Nanobody mutations against a Parvibacter caecicola acyl-CoA synthetase

Target, acyl-CoA synthetase (AMP-forming)/AMP-acid ligase II, possibly a single domain: MTYLEEDAQRHPEKCAVEEESRSCSYGELLQLSRCVGSALAAAGARGRAVMVFMEKGIDALAVMMGALQAGAFYVPVDPHIPAERLTLIAGVLEDPIVVVSEETAGLANEAMGGGFC

Starting nanobody: QVQLVESGGSLVQPGGSLRLSCAASGRPSSIFAMGWFRQAPGKEREFVAAINLAVGSTNYADSAKGRFTLSRDNTKNTVYLQMNSLKPDDTAVYYCAANPFLIYLGGKPIFLYWGQGTQVTVSS

The two are predicted to dock like this:
């Protein structure tokens, strides 16, 4: 754990994740989670909420694992949540890191004031 | 493995223009967003521009708005940064970046994959 976290923080730009298929291996999942954790740590995610606003699956799991590795905590949000509820959740999390997918970016823009392209 | 290769960095005079390219290979279908960052000597790496490869929507840093245009080619494997009205303050190493999903902190994107960088120098 410690060696992997230190290596990820030292070389965030060297993290290479193979995304060949939707049914990614457990090794591929761990590698993606480490890349997420490294990027989040470099961005100062420790102690922050990471709002996971995306469909359940490999990517969402990797984000949640990466958040924990970076010393953050994650808040999974139903991808079909009403915009008003999403705005409320975002307001109480005090400047969260927000992770969205292609499917949820539109609602995130509506609820949280844009910038999710 | 996703690989990002930048090109087009060079020396230009103030007021000039330059077009940077970034080609993605490996698993392009797993890439949802691409963008550009830059790092001047002694400064932190800063966001310049990003594009959603599915719909073509773009987002720019304030320093880039009105001067820089980010676009993609028809294959969605290459993005271009057209830089106009260049100033000495634009001198930096420009890095291409890519993501399989979108991560934001304070409206600034956080990227997982990075290129090696291309040098842009604007001489006064």
């Amino acid at each position: 754990m410690t060696y992997l976290e230190e290596d990820a923080q030292r070389h965030p730009e060297k993290c290479a994740v193979e995304e060949e298929s939707r049914s990614c291996s457990y090794g591929e999942l761990l590698q993606l989670s480490r890349c997420v954790g490294s990027a989040l740590a470099a961005a100062g995610a420790r102690g922050r909420a990471v709002m996971v606003f995306m469909e359940k699956g490999i990517d969402a799991l990797a984000v949640m694992m990466g958040a924990l590795q970076a010393g953050a905590f994650y808040v999974p949000v139903d991808p079909h949540i009403p915009a008003e509820r999403l705005t409320l959740i975002a307001g109480v999390l005090e400047d969260p890191i927000v992770v969205v997918s292609e499917e949820t970016a539109g609602l995130a823009n509506e609820a949280m004031g844009g910038g999710f392209c | 493995q996703v690989q990002l290769v930048e090109s087009g960095g060079s020396l230009v005079q103030p007021g000039g223009s330059l077009r940077l390219s970034c080609a993605a290979s490996g698993r392009p279908s797993s890439i949802f967003a691409m963008g550009w960052f830059r790092q001047a000597p002694g400064k932190e790496r800063e966001f310049v521009a990003a594009i959603n490869l599915a719909v073509g929507s773009t987002n720019y840093a304030d320093s880039a708005k009105g001067r820089f245009t980010l676009s993609r080619d028809n294959t969605k494997n290459t993005v271009y940064l057209q830089m106009n009205s260049l100033k000495p303050d634009d001198t930096a190493v420009y890095y291409c970046a890519a993501n399989p999903f979108l991560i934001y902190l304070g409206g600034k994107p956080i990227f997982l994959y990075w290129g090696q960088g291309t040098q842009v120098t604007v001489s006064s």

The site combined target helices carrying V36, A39, A43, D59 and V63, a strand from I97 to V100, and the tail ending at C117. The binder's CDR3 paired with that strand through backbone hydrogen bonds, while CDR1 and CDR2 met target E102. Numbering runs sequentially along each chain, not by an antibody scheme. Structures and outcomes alike were computed, with no experiment behind them.

Each mutant was built on and compared with the working design, initially the starting nanobody. All mutations were in the binder.

1. N52->D + Y113->F. N52 in CDR2 rested against target C117; Y113 in CDR3 had no stable contact. Binding held about steady, per the model, and the working design stayed. D52 only grazed C117, while F113 reached target C35, so a small loss and gain may have cancelled.

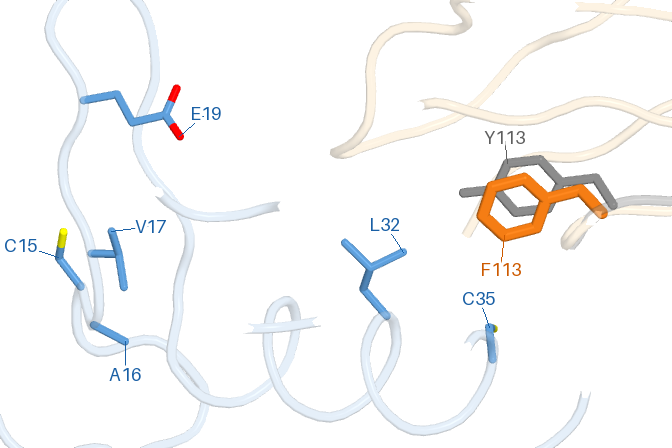
Y113->F near target L32 and C35, with the old side chain gray, the new one orange and target residues blue. Here and below, any dashes link polar atoms that lie close in one sampled model; the description keeps to bonds found in a majority of the models.

2. R27->N + I103->V. R27 in CDR1 had no regular partner; I103 in CDR3 lay against target V99. Predicted affinity was reduced. V103 still met V99 and N27 gained nothing, so the contacts left the drop unexplained, although valine offers less hydrophobic surface.

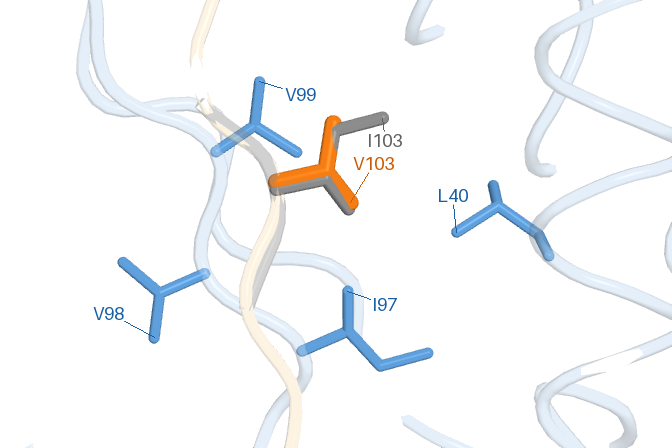
I103->V beside target L40, I97 and V99.

3. S30->L + Y113->M. Neither S30 in CDR1 nor Y113 consistently touched the target. The pair pushed predicted binding downward. Neither replacement made a lasting contact either; an effect on loop shape was one possible cause.

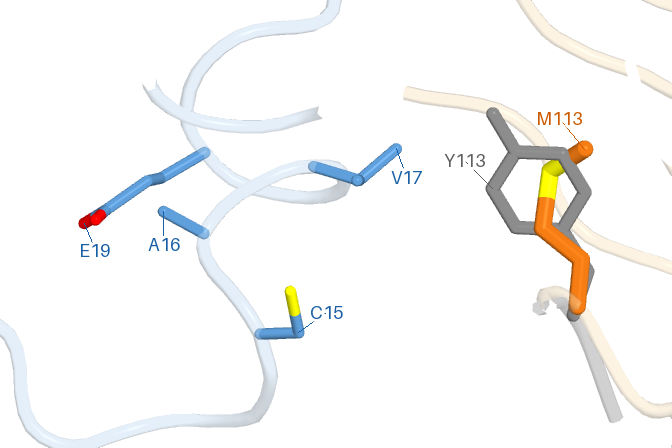
Y113->M with target C15, V17 and E19.

4. P100->R + L105->S. In CDR3, P100 had no firm contact, and L105 leaned on target A43 and I97. Modelled binding stayed about level, and neither mutation was kept. R100 met target L32 and formed a salt bridge with target D59, while S105 hydrogen-bonded to target R48. These gains perhaps offset the lost leucine packing.

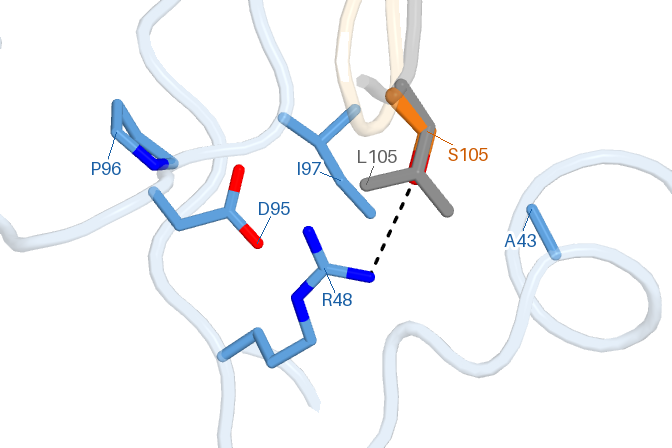
L105->S among target A43, R48 and I97.

5. L105->V + G106->R + Y113->D. L105 touched target A43 and I97, G106 brushed target D95, and Y113 had no steady partner. Expected affinity was greatly reduced. The model could not place the binder reliably. Shortening a hydrophobic contact while adding two charges may have unsettled CDR3.

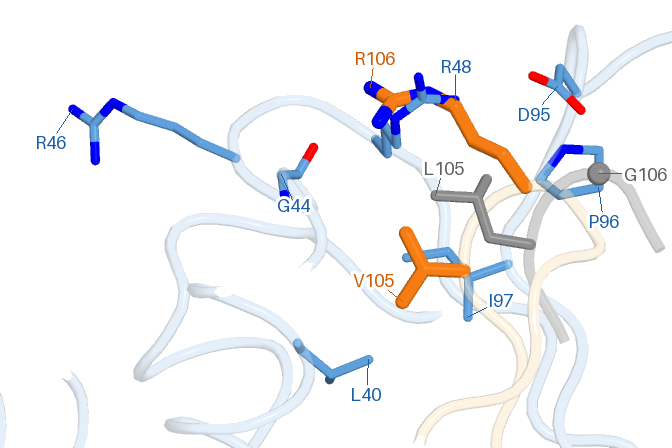
L105->V + G106->R, overlaid on the earlier pose, near target R48, D95 and I97.

6. R27->E + Y113->H. Neither original residue held a persistent contact. Together the mutations drove predicted binding far downward. E27 sat near target E28, H113 found no partner, and binder F101 gained contact with target L32. Repulsion between the glutamates was plausible, though the histidine's share was not isolated.

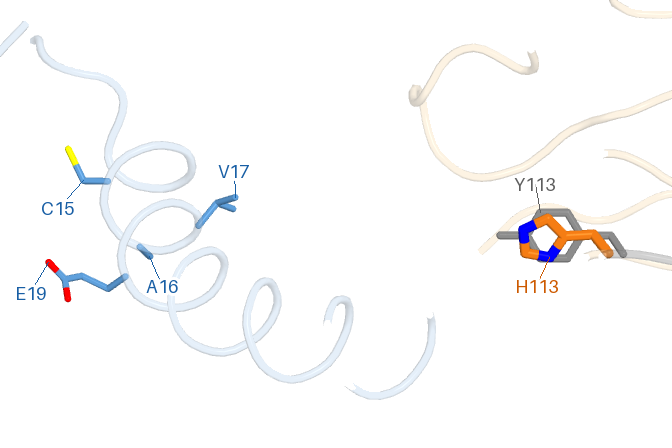
Y113->H with target C15, V17 and E19.

7. F32->Y + N52->S. F32 in CDR1 lay against target E102, and N52 against target C117. Binding was about the same in the model, so the working design stood. Y32 preserved the E102 contact and S52 scarcely reached C117, again suggesting that close packing at binder position 52 mattered little.

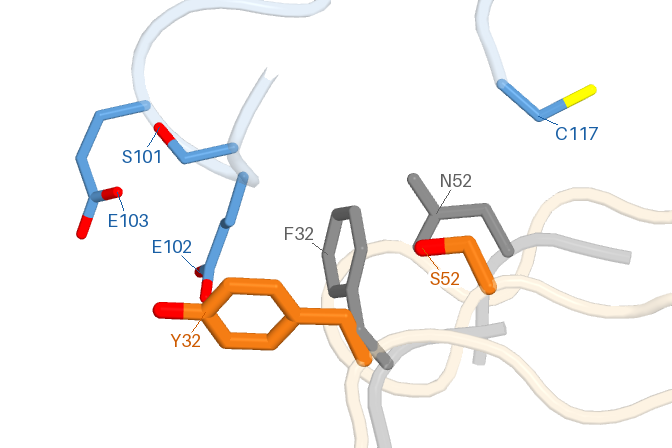
F32->Y + N52->S beside target E102 and C117.

8. I103->K + Y113->F. I103 covered target V99; Y113 lacked a stable contact. Predicted affinity was sharply reduced, and no dependable binding arrangement emerged. Because F113 had been tolerated in mutant 1, the likelier cause was lysine's charge on a hydrophobic stretch of the target strand.

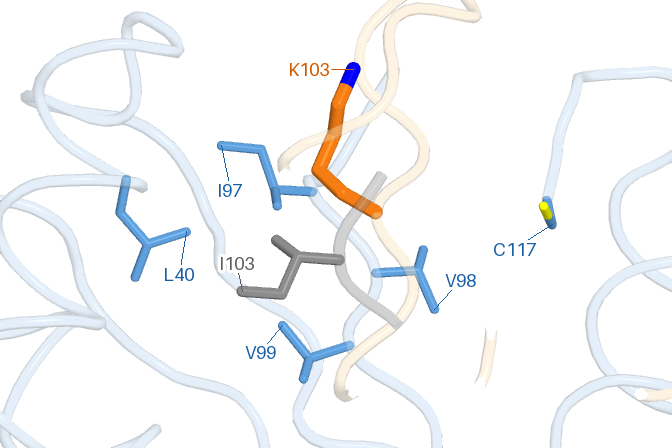
I103->K near target L40, I97 and V99.

9. R27->Q + Y104->T + L112->E. R27 had no regular partner, and L112 in CDR3 touched target V36. Y104 paired backbones with target V98, lay against target G115 and F116, and hydrogen-bonded to the target's C117 backbone. The set sent computed binding steeply downward, leaving the binder's placement uncertain. Losing the large ring or putting a charge against V36 could each have contributed.

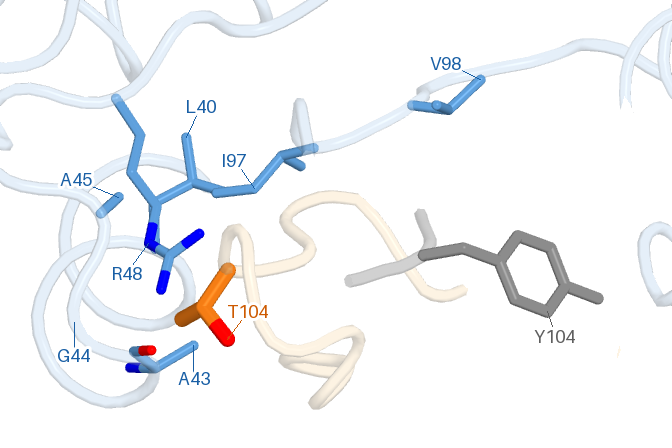
Y104->T, overlaid on the earlier pose, with target A43, I97 and V98.

10. F32->L + Y104->P + L105->Y. F32 met target E102, Y104 held the target's strand and tail, and L105 met target A43 and I97. Binding dropped heavily, per the model, with no trustworthy complex. Proline lacks an amide hydrogen and restricts the backbone, so it probably disrupted pairing with target V98.

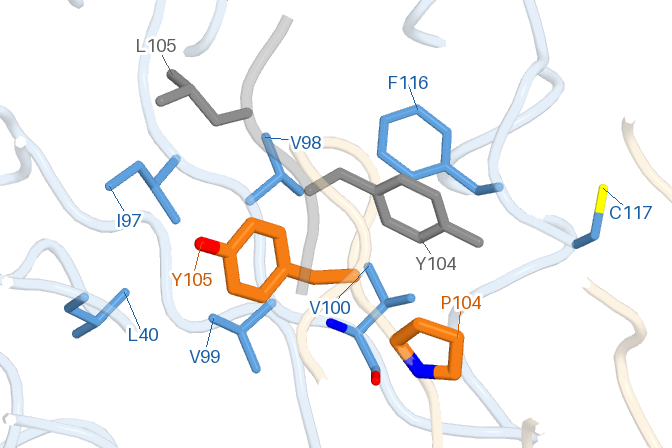
Y104->P + L105->Y, overlaid on the earlier pose, near target I97, V98 and F116.

11. S30->T + Y104->P. S30 had no lasting contact; Y104 linked target V98 and the tail. Predicted affinity was much reduced. The binder sat differently, with T30 hydrogen-bonded to target R48 and P104 against target M54 and V99. The V98 backbone bond was gone, and the new contacts apparently could not replace it.

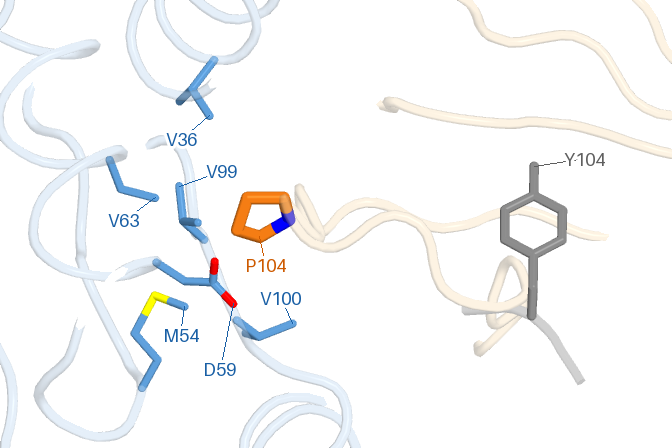
Y104->P, with the old binder overlaid on the new pose, near target M54 and V99.

12. S57->Y + Y104->P. S57 in CDR2 skimmed target C117, and Y104 bonded to target V98 and C117. This pushed modelled binding far downward. No reliable placement was found. Three different mutants sharing P104 had now fared alike, pointing to the proline.

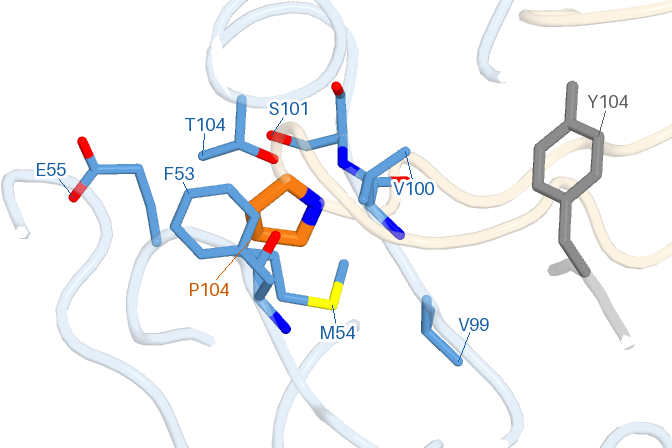
Y104->P, overlaid on the earlier pose, with target M54, V99 and V100.

13. N52->G + F101->V + G106->R. N52 touched target C117, and G106 grazed target D95. F101 in CDR3 nestled among target V36, M54, D59, V63 and V99. Predicted binding fell steeply. V101 retained only V36 and V99, and the binder shifted, pulling I103 off target V99 and L105 off target I97. New contacts, including a salt bridge from R106 to target D95, seemingly could not make up for an underfilled pocket.

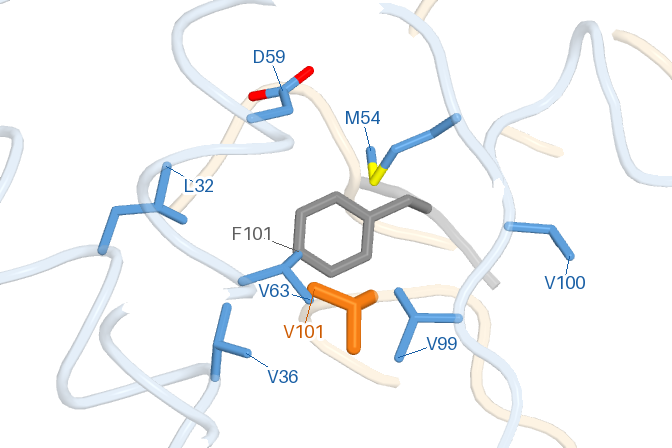
F101->V among target V36, M54, D59, V63 and V99.

14. S57->T + Y104->R + L105->Y. S57 brushed target C117, Y104 spanned the target's strand and tail, and L105 rested on target A43 and I97. Predicted affinity improved, and this became the working design. R104 kept the V98 backbone bond and the G115 and F116 packing, and hydrogen-bonded to the target backbone at M112 and G114 instead of C117. Y105 kept leucine's partners and added packing and a hydrogen bond with target R48. Binder L102 also reached target F116, while T57 had no stable contact. Adding polar bonds without surrendering packing probably helped, though no mutation was tested alone.

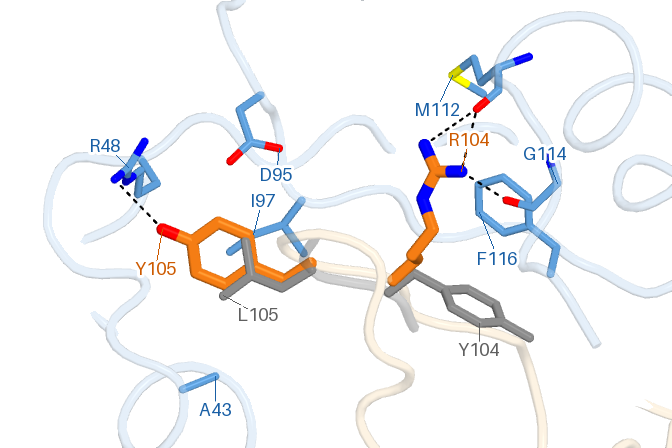
Y104->R + L105->Y with target R48, I97, M112, G114 and F116.

15. F101->I + L102->I. F101 filled its pocket, now including target L32. L102 paired backbones with target V100 and touched target F116 and C117. The pair pushed expected binding sharply downward. I101 reached only target D59 and V99; I102 kept its backbone bond but lost C117. Contacts with target Q31, A43 and E102 were lost elsewhere. As in mutant 13, a smaller, branched side chain seemed a poor substitute for the ring.

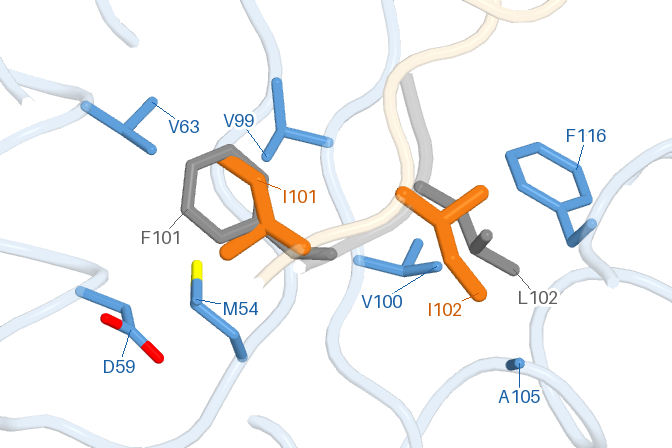
F101->I + L102->I near target M54, D59, V99, V100 and F116.

16. F32->L + A54->S. F32 now lay against target S101 and E102, and A54 in CDR2 also touched E102. Binding rose, per the model, and both mutations joined the working design. Binder L32 and S54 each packed against E102, and S54 added a hydrogen bond to it. A hydroxyl suits a carboxylate and may explain the gain, though the leucine could have contributed.

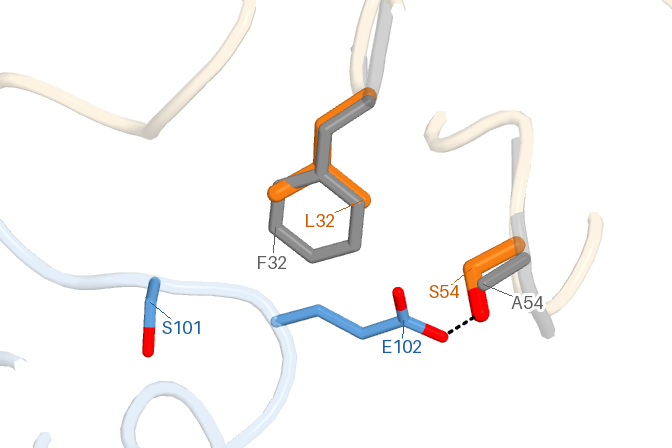
F32->L + A54->S beside target S101 and E102.

17. V55->S + F111->Y. V55 in CDR2 had no consistent contact; F111 in CDR3 just reached target A39. Computed affinity improved, and both mutations were kept. Y111 lay against target C117 and hydrogen-bonded to its backbone, while S55 remained without a partner. The extra hold on the tail was the likelier cause, though it was not isolated.

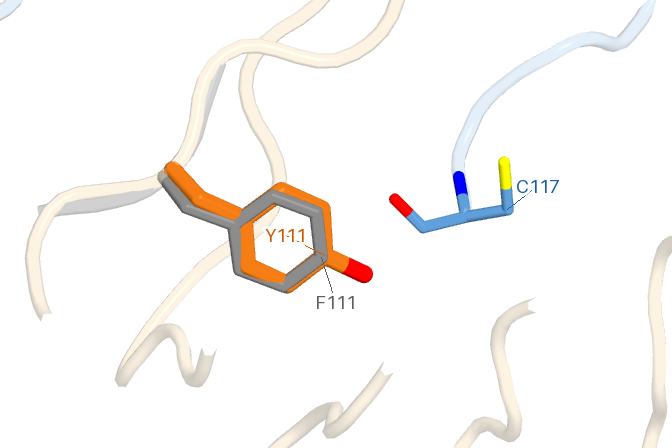
F111->Y beside target C117.

Mutant 17 was the best design overall, with far better predicted binding than the start. It carried F32->L + A54->S + V55->S + S57->T + Y104->R + L105->Y + F111->Y.

Final sequence: QVQLVESGGSLVQPGGSLRLSCAASGRPSSILAMGWFRQAPGKEREFVAAINLSSGTTNYADSAKGRFTLSRDNTKNTVYLQMNSLKPDDTAVYYCAANPFLIRYGGKPIYLYWGQGTQVTVSS

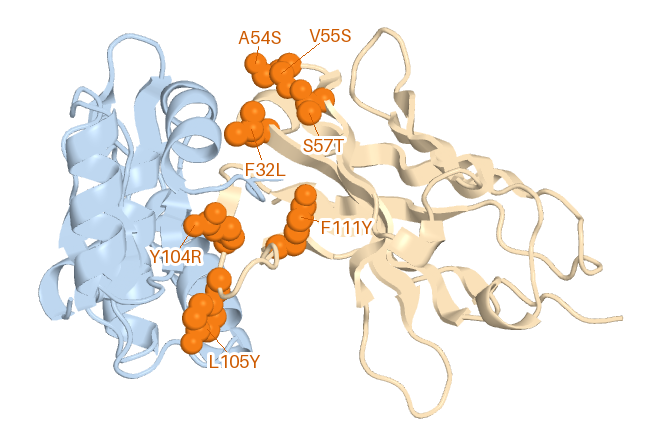
The final complex, with the target pale blue, the binder pale orange and side chains that differ from the start as orange spheres.

The predictions favored a CDR3 that paired with the target strand, through binder positions 102 and 104, and covered the hydrophobic surface beside it. That meant a large aromatic ring at binder 101 and aliphatic side chains at 102, 103, 110 and 112. Around this core they favored residues that both packed and hydrogen-bonded: arginine at 104 and tyrosine at 111 for the target's tail, tyrosine at 105 for target R48, and serine at 54, alongside leucine at 32, for target E102.

The changes to avoid in the binder, all inferred from combined mutations, were proline at 104, smaller side chains at 101, and charge at 103 or possibly 112. Every mutant that replaced binder R27, which formed a salt bridge with target E28 in the final model, had weaker predicted binding, and position 113 appeared to prefer tyrosine or phenylalanine. New salt bridges brought no predicted gain when hydrophobic packing was lost alongside them.